Interviewer: The target is acyl carrier protein from Weeksellaceae: MHTTDEFYEIIASAIAVKKELVDENLTYQEIPEWDSMSHLLIVEALEQFYQVKFDFNDILEMGTVGKIREKMKKYDVLVEN

The starting nanobody, numbered sequentially along its chain, is: QVQLVESGGGVVQPGRSLRLSCAASGFTFNTLYMGWYRQAPGKQRELVASIFETSGSTYYADSVKGRFTISRDNSKNTMYLQMNSLKPEDTAVYYCAKLERLPGGGLKQVWGQGTQVTVSS

Backbone model:
Amino acid sequence: MHTTDEFYEIIASAIAVKKELVDENLTYQEIPEWDSMSHLLIVEALEQFYQVKFDFNDILEMGTVGKIREKMKKYDVLVEN
Amino acid sequence: QVQLVESGGGVVQPGRSLRLSCAASGFTFNTLYMGWYRQAPGKQRELVASIFETSGSTYYADSVKGRFTISRDNSKNTMYLQMNSLKPEDTAVYYCAKLERLPGGGLKQVWGQGTQVTVSS
């Protein structure tokens, strides 16, 4: 079981924003720091940090932080509050 | 190019302590986090502890929370894992890793070669 704070930290670090900007509703392209290039940085950072490899179709469905959390359950990465 | 070298592993009895070190050498870039991972025989590598560079925040796997402490000494380019109250289930090869942001915008993860920790009677 992983903490939400840790999960938000790796996302924030990947796109170089403060953790406080990251919440469940933060959405792809909502802020300039989260674009198509940095989306792949988020994916890479999560894969390396949690030691998983996301399928391409799952990556396409990762449009919000909350959707990323939900998709990670498929890979046995459980993130709780 | 950065290299990571772990040390401090060994064979200890249950309830004892070990301190692992991860020394970094060579050229490095902007670090996002550093962490300790472990891999027991027949299991997947798992995250044990992490420390984020900018915030200084530390996080731990549930199985080690309260027993292990991650720390850094930036003057020596060294990260540590203090492992107290060791249990047989802590037996694994322990790896240090860091994730760096490259000047071109990409990421690079660097791994050490690992150090064996065995907790046995």

Designer: All structures and outcomes here are computed predictions, with no experimental confirmation.

Interviewer: What does L32I do in the binder's CDR1?

Designer: It is expected to reduce affinity sharply. L32 rests against target S13, whereas the isoleucine variant has no reliable placement. Branching nearer the backbone may fit poorly here.

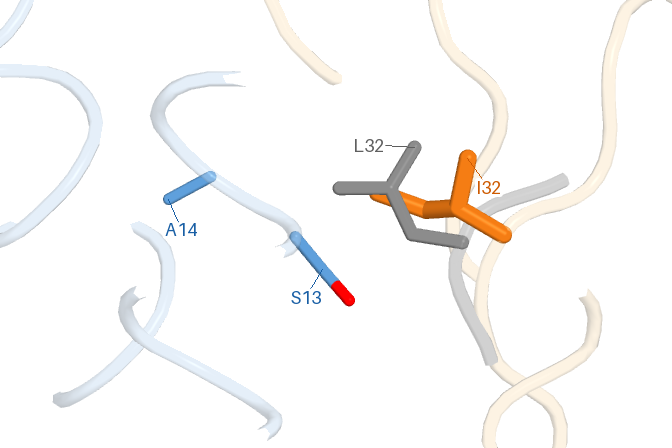
L32I overlaid on the earlier pose near target S13 and A14, with the old side chain gray, the new orange and target residues blue. The close-ups each come from a single predicted structure, whose polar contacts are dashed; a bond that most other predictions lack is treated as absent in the text.

Interviewer: And S57Y, in CDR2?

Designer: That is expected to reduce affinity. Serine only grazes target E9, while tyrosine hydrogen-bonds to target T3 and lies against D5, E6 and E9. However, binder Y33 loses contact with target I10, so accommodating the ring may disturb packing elsewhere.

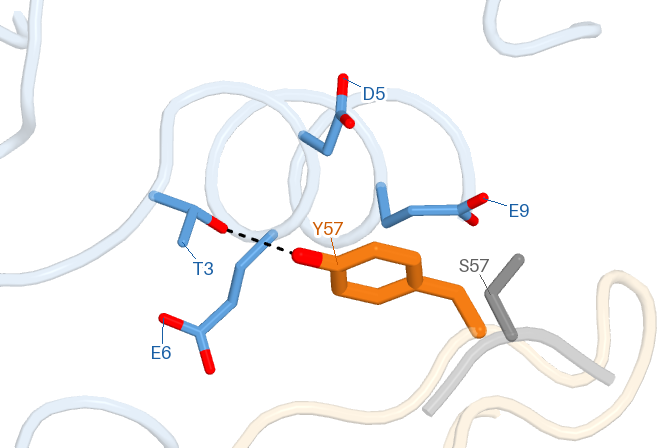
S57Y with target T3, D5, E6 and E9.

Interviewer: What about N30S/S57K?

Designer: The pair is expected to enhance affinity greatly and becomes the best design so far. Binder position 30 makes no lasting contact before or after. K57 forms a salt bridge with target D5, although it sits near the positive target K19, and binder Y59 gains hydrogen bonds to D5 and E9. Lysine plausibly suits this acidic patch, but neither substitution is tested alone.

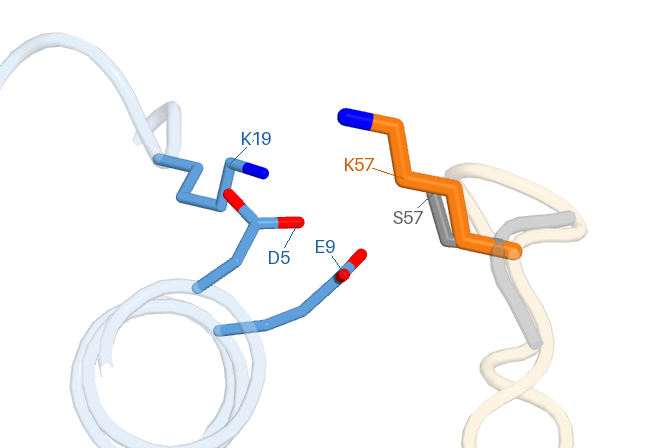
S57K with target D5, E9 and K19.

Interviewer: Building on N30S/S57K, how does L32H/Y59R fare?

Designer: A large reduction in affinity is expected. Binder L32 meets target S13, and Y59 covers target D5, E6 and E9. With both replaced, no dependable complex emerges, and their effects cannot be separated.

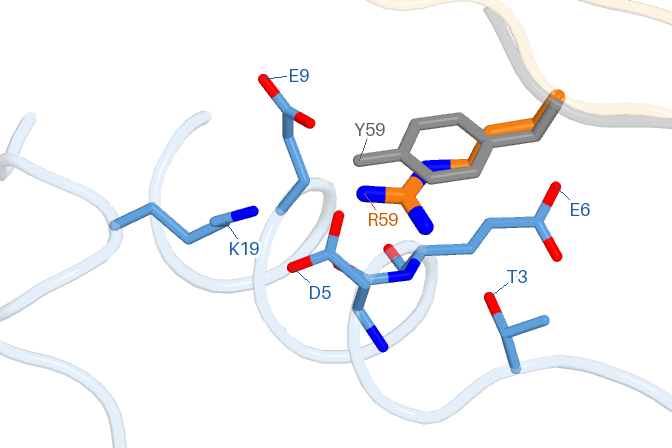
Y59R overlaid on the earlier pose near target D5, E6 and E9.

Interviewer: What happens with Y33D in CDR1?

Designer: It is expected to reduce affinity greatly. Y33 sits against target I10 and F49 and hydrogen-bonds to the F49 backbone. The variant's placement is uncertain, perhaps because aspartate brings a charge to a hydrophobic patch without covering it.

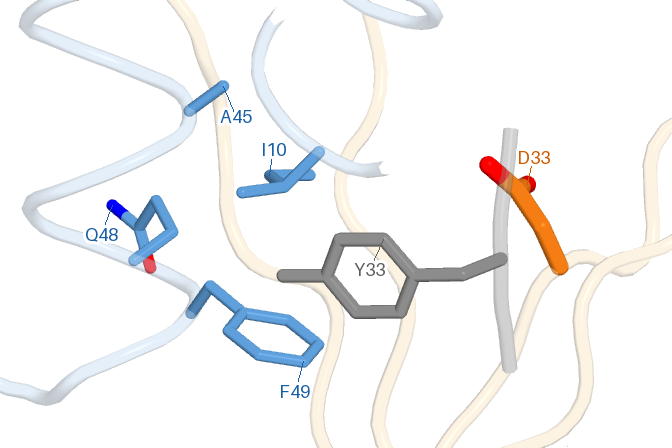
Y33D overlaid on the earlier pose near target I10 and F49.

Interviewer: And L107Q in CDR3?

Designer: Reduced affinity is expected. Leucine spans target L41, E44 and A45, while glutamine keeps only L41. The binder shifts, losing contacts that include its Y33 against target I10. A polar amide probably suits this surface less well.

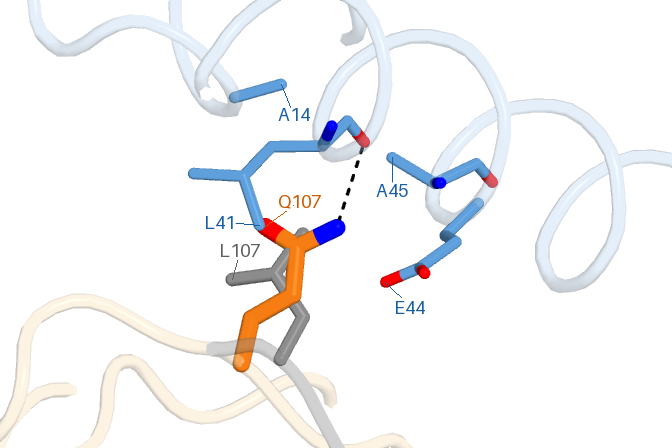
L107Q with target L41, E44 and A45.

Interviewer: How about Y59K/L107M?

Designer: Together they are expected to reduce affinity sharply. They replace the ring over target D5, E6 and E9 and the leucine against target L41, E44 and A45. There is no trustworthy structure to suggest which matters more.

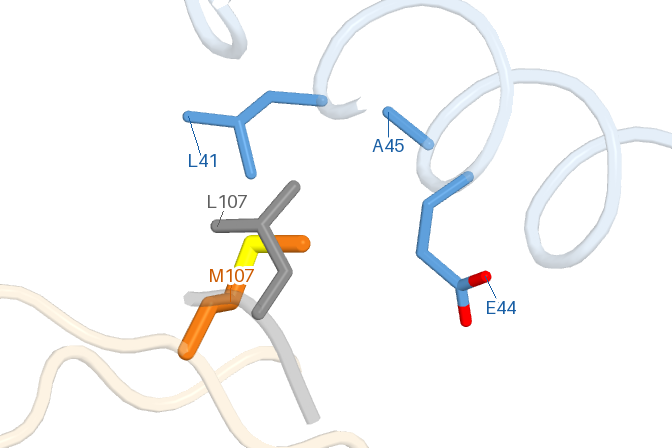
L107M overlaid on the earlier pose near target L41, E44 and A45.

Interviewer: What does S50M do in CDR2?

Designer: Expected affinity falls steeply. Both side chains touch target F49, but with methionine, binder Y33 loses target I10. Crowding is possible, though the contacts hardly explain so large an effect.

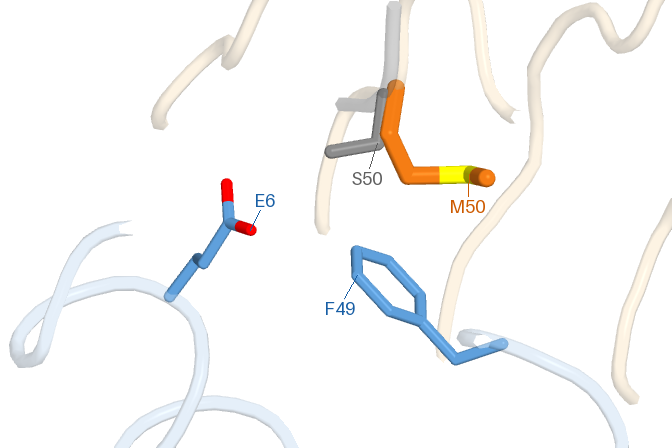
S50M with target E6 and F49.

Interviewer: And Y33F/Y59A?

Designer: This pair is expected to reduce affinity greatly. Phenylalanine lacks the hydroxyl for bonding to the target F49 backbone, and alanine lacks the ring that covers the acidic patch. The binder cannot be placed reliably, and either loss could be responsible.

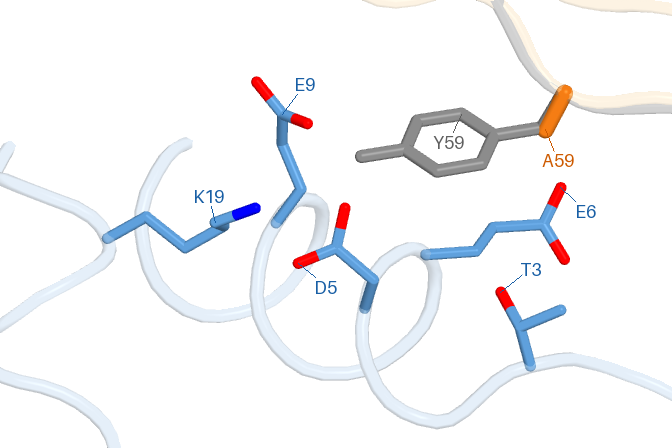
Y59A overlaid on the earlier pose near target D5, E6 and E9.

Interviewer: What about K57N?

Designer: It is expected to enhance affinity, and joins N30S in the best design so far. Asparagine gives up the salt bridge to target D5 but touches and hydrogen-bonds to target E9. Binder Y59 trades its hydrogen bond with D5 for one with target K19, while binder F52 gains target S13 and L99 gains target Q48. A neutral amide may help by engaging E9 without repelling K19.

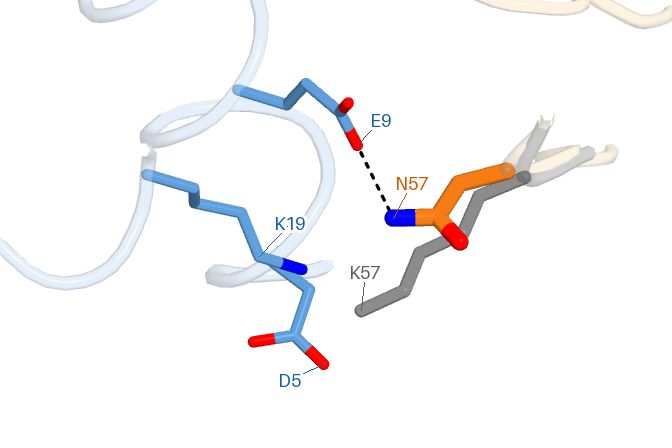
K57N with target D5, E9 and K19.

Interviewer: With S30 and N57 in place, what does F52M do in CDR2?

Designer: It is expected to reduce affinity markedly. F52 contacts target E9, I10, S13 and F49, while methionine yields no convincing arrangement. A flexible chain probably cannot replace that broad, flat ring.

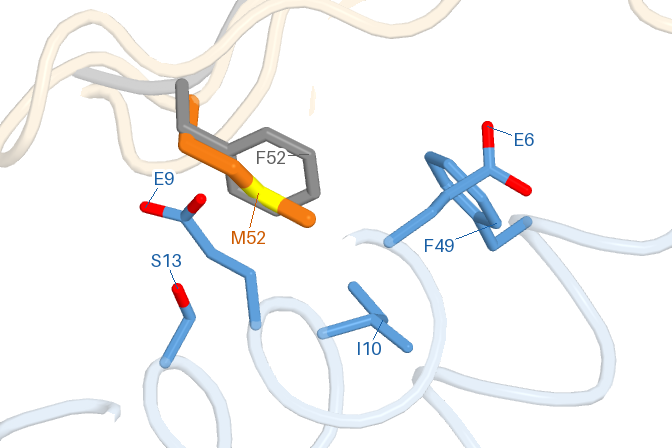
F52M overlaid on the earlier pose near target E9, I10, S13 and F49.

Interviewer: How does R101G/L107T fare in CDR3?

Designer: Much lower affinity is predicted. Glycine loses arginine's hydrogen bonds to the target backbone at S13 and A14. Threonine hydrogen-bonds to target E44 but gives up leucine's packing. The new bonds apparently cannot offset the combined losses.

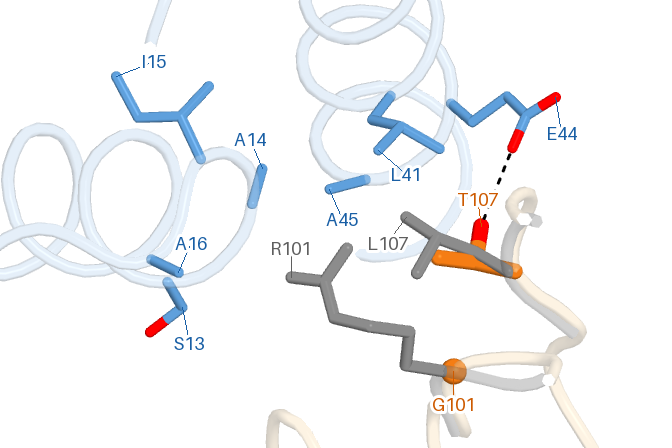
R101G/L107T with target S13, A14, L41, E44 and A45.

Interviewer: And F52V/S55Y?

Designer: That is expected to reduce affinity sharply. F52's packing and S55's hydrogen bond to target E9 disappear as the binder docks differently, with V52 grazing target L40 and Y55 against target F56. This trial isolates neither substitution.

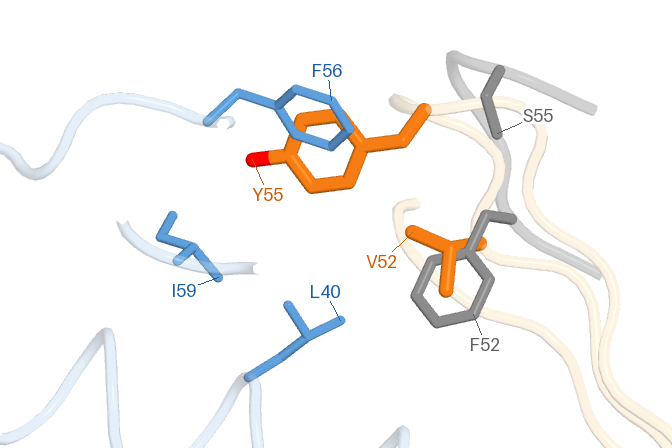
F52V/S55Y near target L40, F56 and I59, with the old binder overlaid on the new pose.

Interviewer: What happens with L32W?

Designer: A large drop in affinity is expected. Leucine's contact with target S13 gives way to an uncertain placement. Since isoleucine also fares poorly, leucine's shape seems to matter beyond its hydrophobicity.

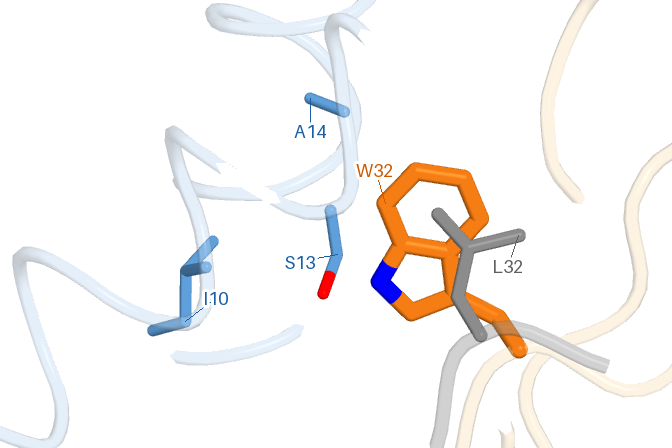
L32W with target I10, S13 and A14.

Interviewer: What about L99V in CDR3?

Designer: It is expected to reduce affinity greatly. Leucine reaches target A45 and Q48, whereas valine meets target M37 in a shifted complex. Binder framework residue Y37 also loses target Q48 and Q51. Leucine's extra reach may keep the binder aligned.

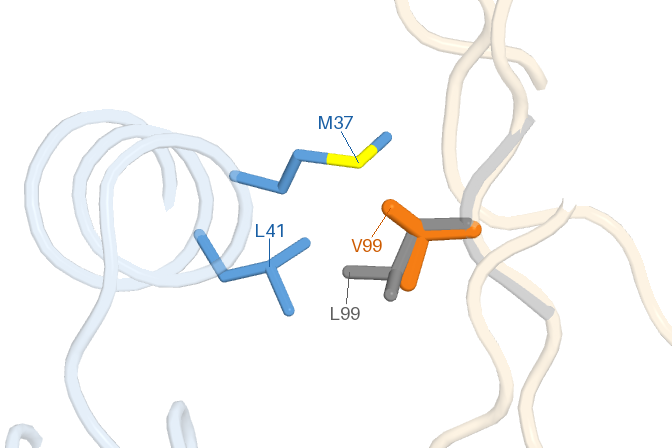
L99V near target M37 and L41, with the old binder overlaid on the new pose.

Interviewer: And Y33I?

Designer: Predicted affinity is much reduced. The binder adopts another orientation, with position 33 against target M37 and L41 instead of I10 and F49. Hydrophobicity alone appears insufficient to hold the original site.

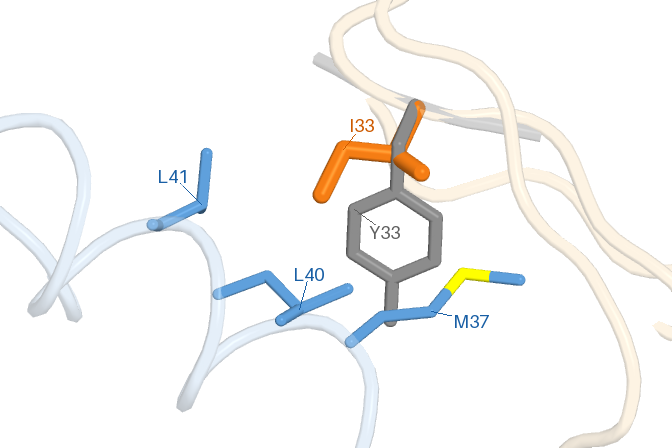
Y33I near target M37, L40 and L41, with the old binder overlaid on the new pose.

Interviewer: How about S50M/R101F?

Designer: The combination is expected to reduce affinity steeply. S50 touches target F49, and R101 bonds to the target backbone in a way phenylalanine's ring cannot. No reliable complex emerges, but S50M is already very costly alone, so R101F's share is unclear.

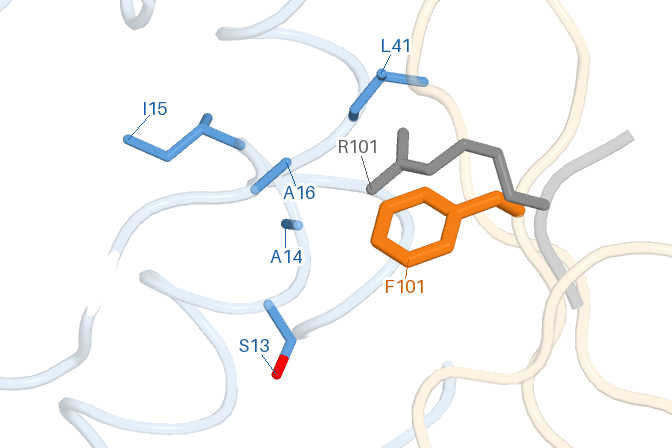
R101F overlaid on the earlier pose near target S13 and A14.

Interviewer: What does Y33R do?

Designer: It is expected to reduce affinity greatly. Tyrosine's contacts with target I10 and F49 give way to an unresolved arrangement. Taken with aspartate and isoleucine, this suggests the site prefers a ring that can also hydrogen-bond.

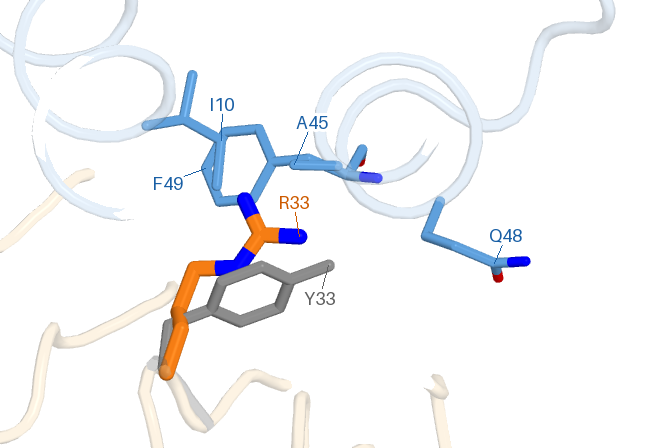
Y33R overlaid on the earlier pose near target I10 and F49.

Interviewer: Which design comes out best overall?

Designer: The one carrying N30S/S57N relative to the start, which is expected to enhance affinity greatly: QVQLVESGGGVVQPGRSLRLSCAASGFTFSTLYMGWYRQAPGKQRELVASIFETSGNTYYADSVKGRFTISRDNSKNTMYLQMNSLKPEDTAVYYCAKLERLPGGGLKQVWGQGTQVTVSS

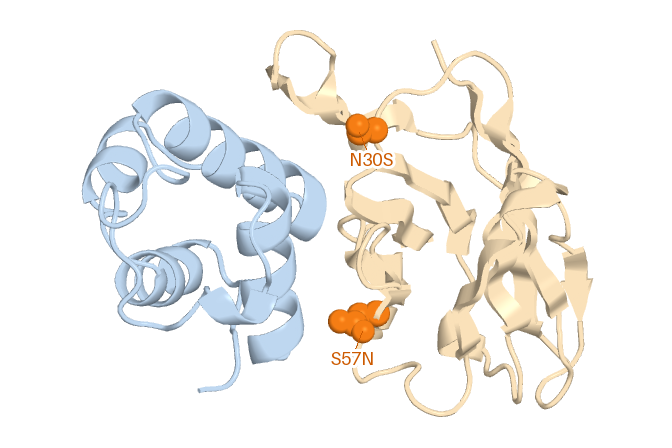
The final complex, with the target pale blue, the binder pale orange and the N30S/S57N side chains as orange spheres.

Interviewer: What does this target want from a binder?

Designer: The predictions favor aromatic binder residues Y33 and F52 over target I10 and F49, with a small serine at binder position 50. Along the target's acidic stretch, they favor neutral hydrogen-bonding groups: binder S55, N57 and Y59 all engage target E9, and Y59 also covers D5 and E6.

Leucine is preferred at binder positions 32, 99 and 107, against target S13 and the helix running through L41 to Q48. Binder R101 supplies hydrogen bonds to the backbone of target S13 and A14. Binder framework residues Y37, R45, L47 and W111 meet the target around F49 and Q51, though no trial varies them.

The predictions argue against replacing the rings at binder positions 33 and 52, reshaping the leucines, or putting methionine at 50 or tyrosine at 57. Binder S55, Y59 and R101 change only in paired substitutions, so the case for keeping each is less direct.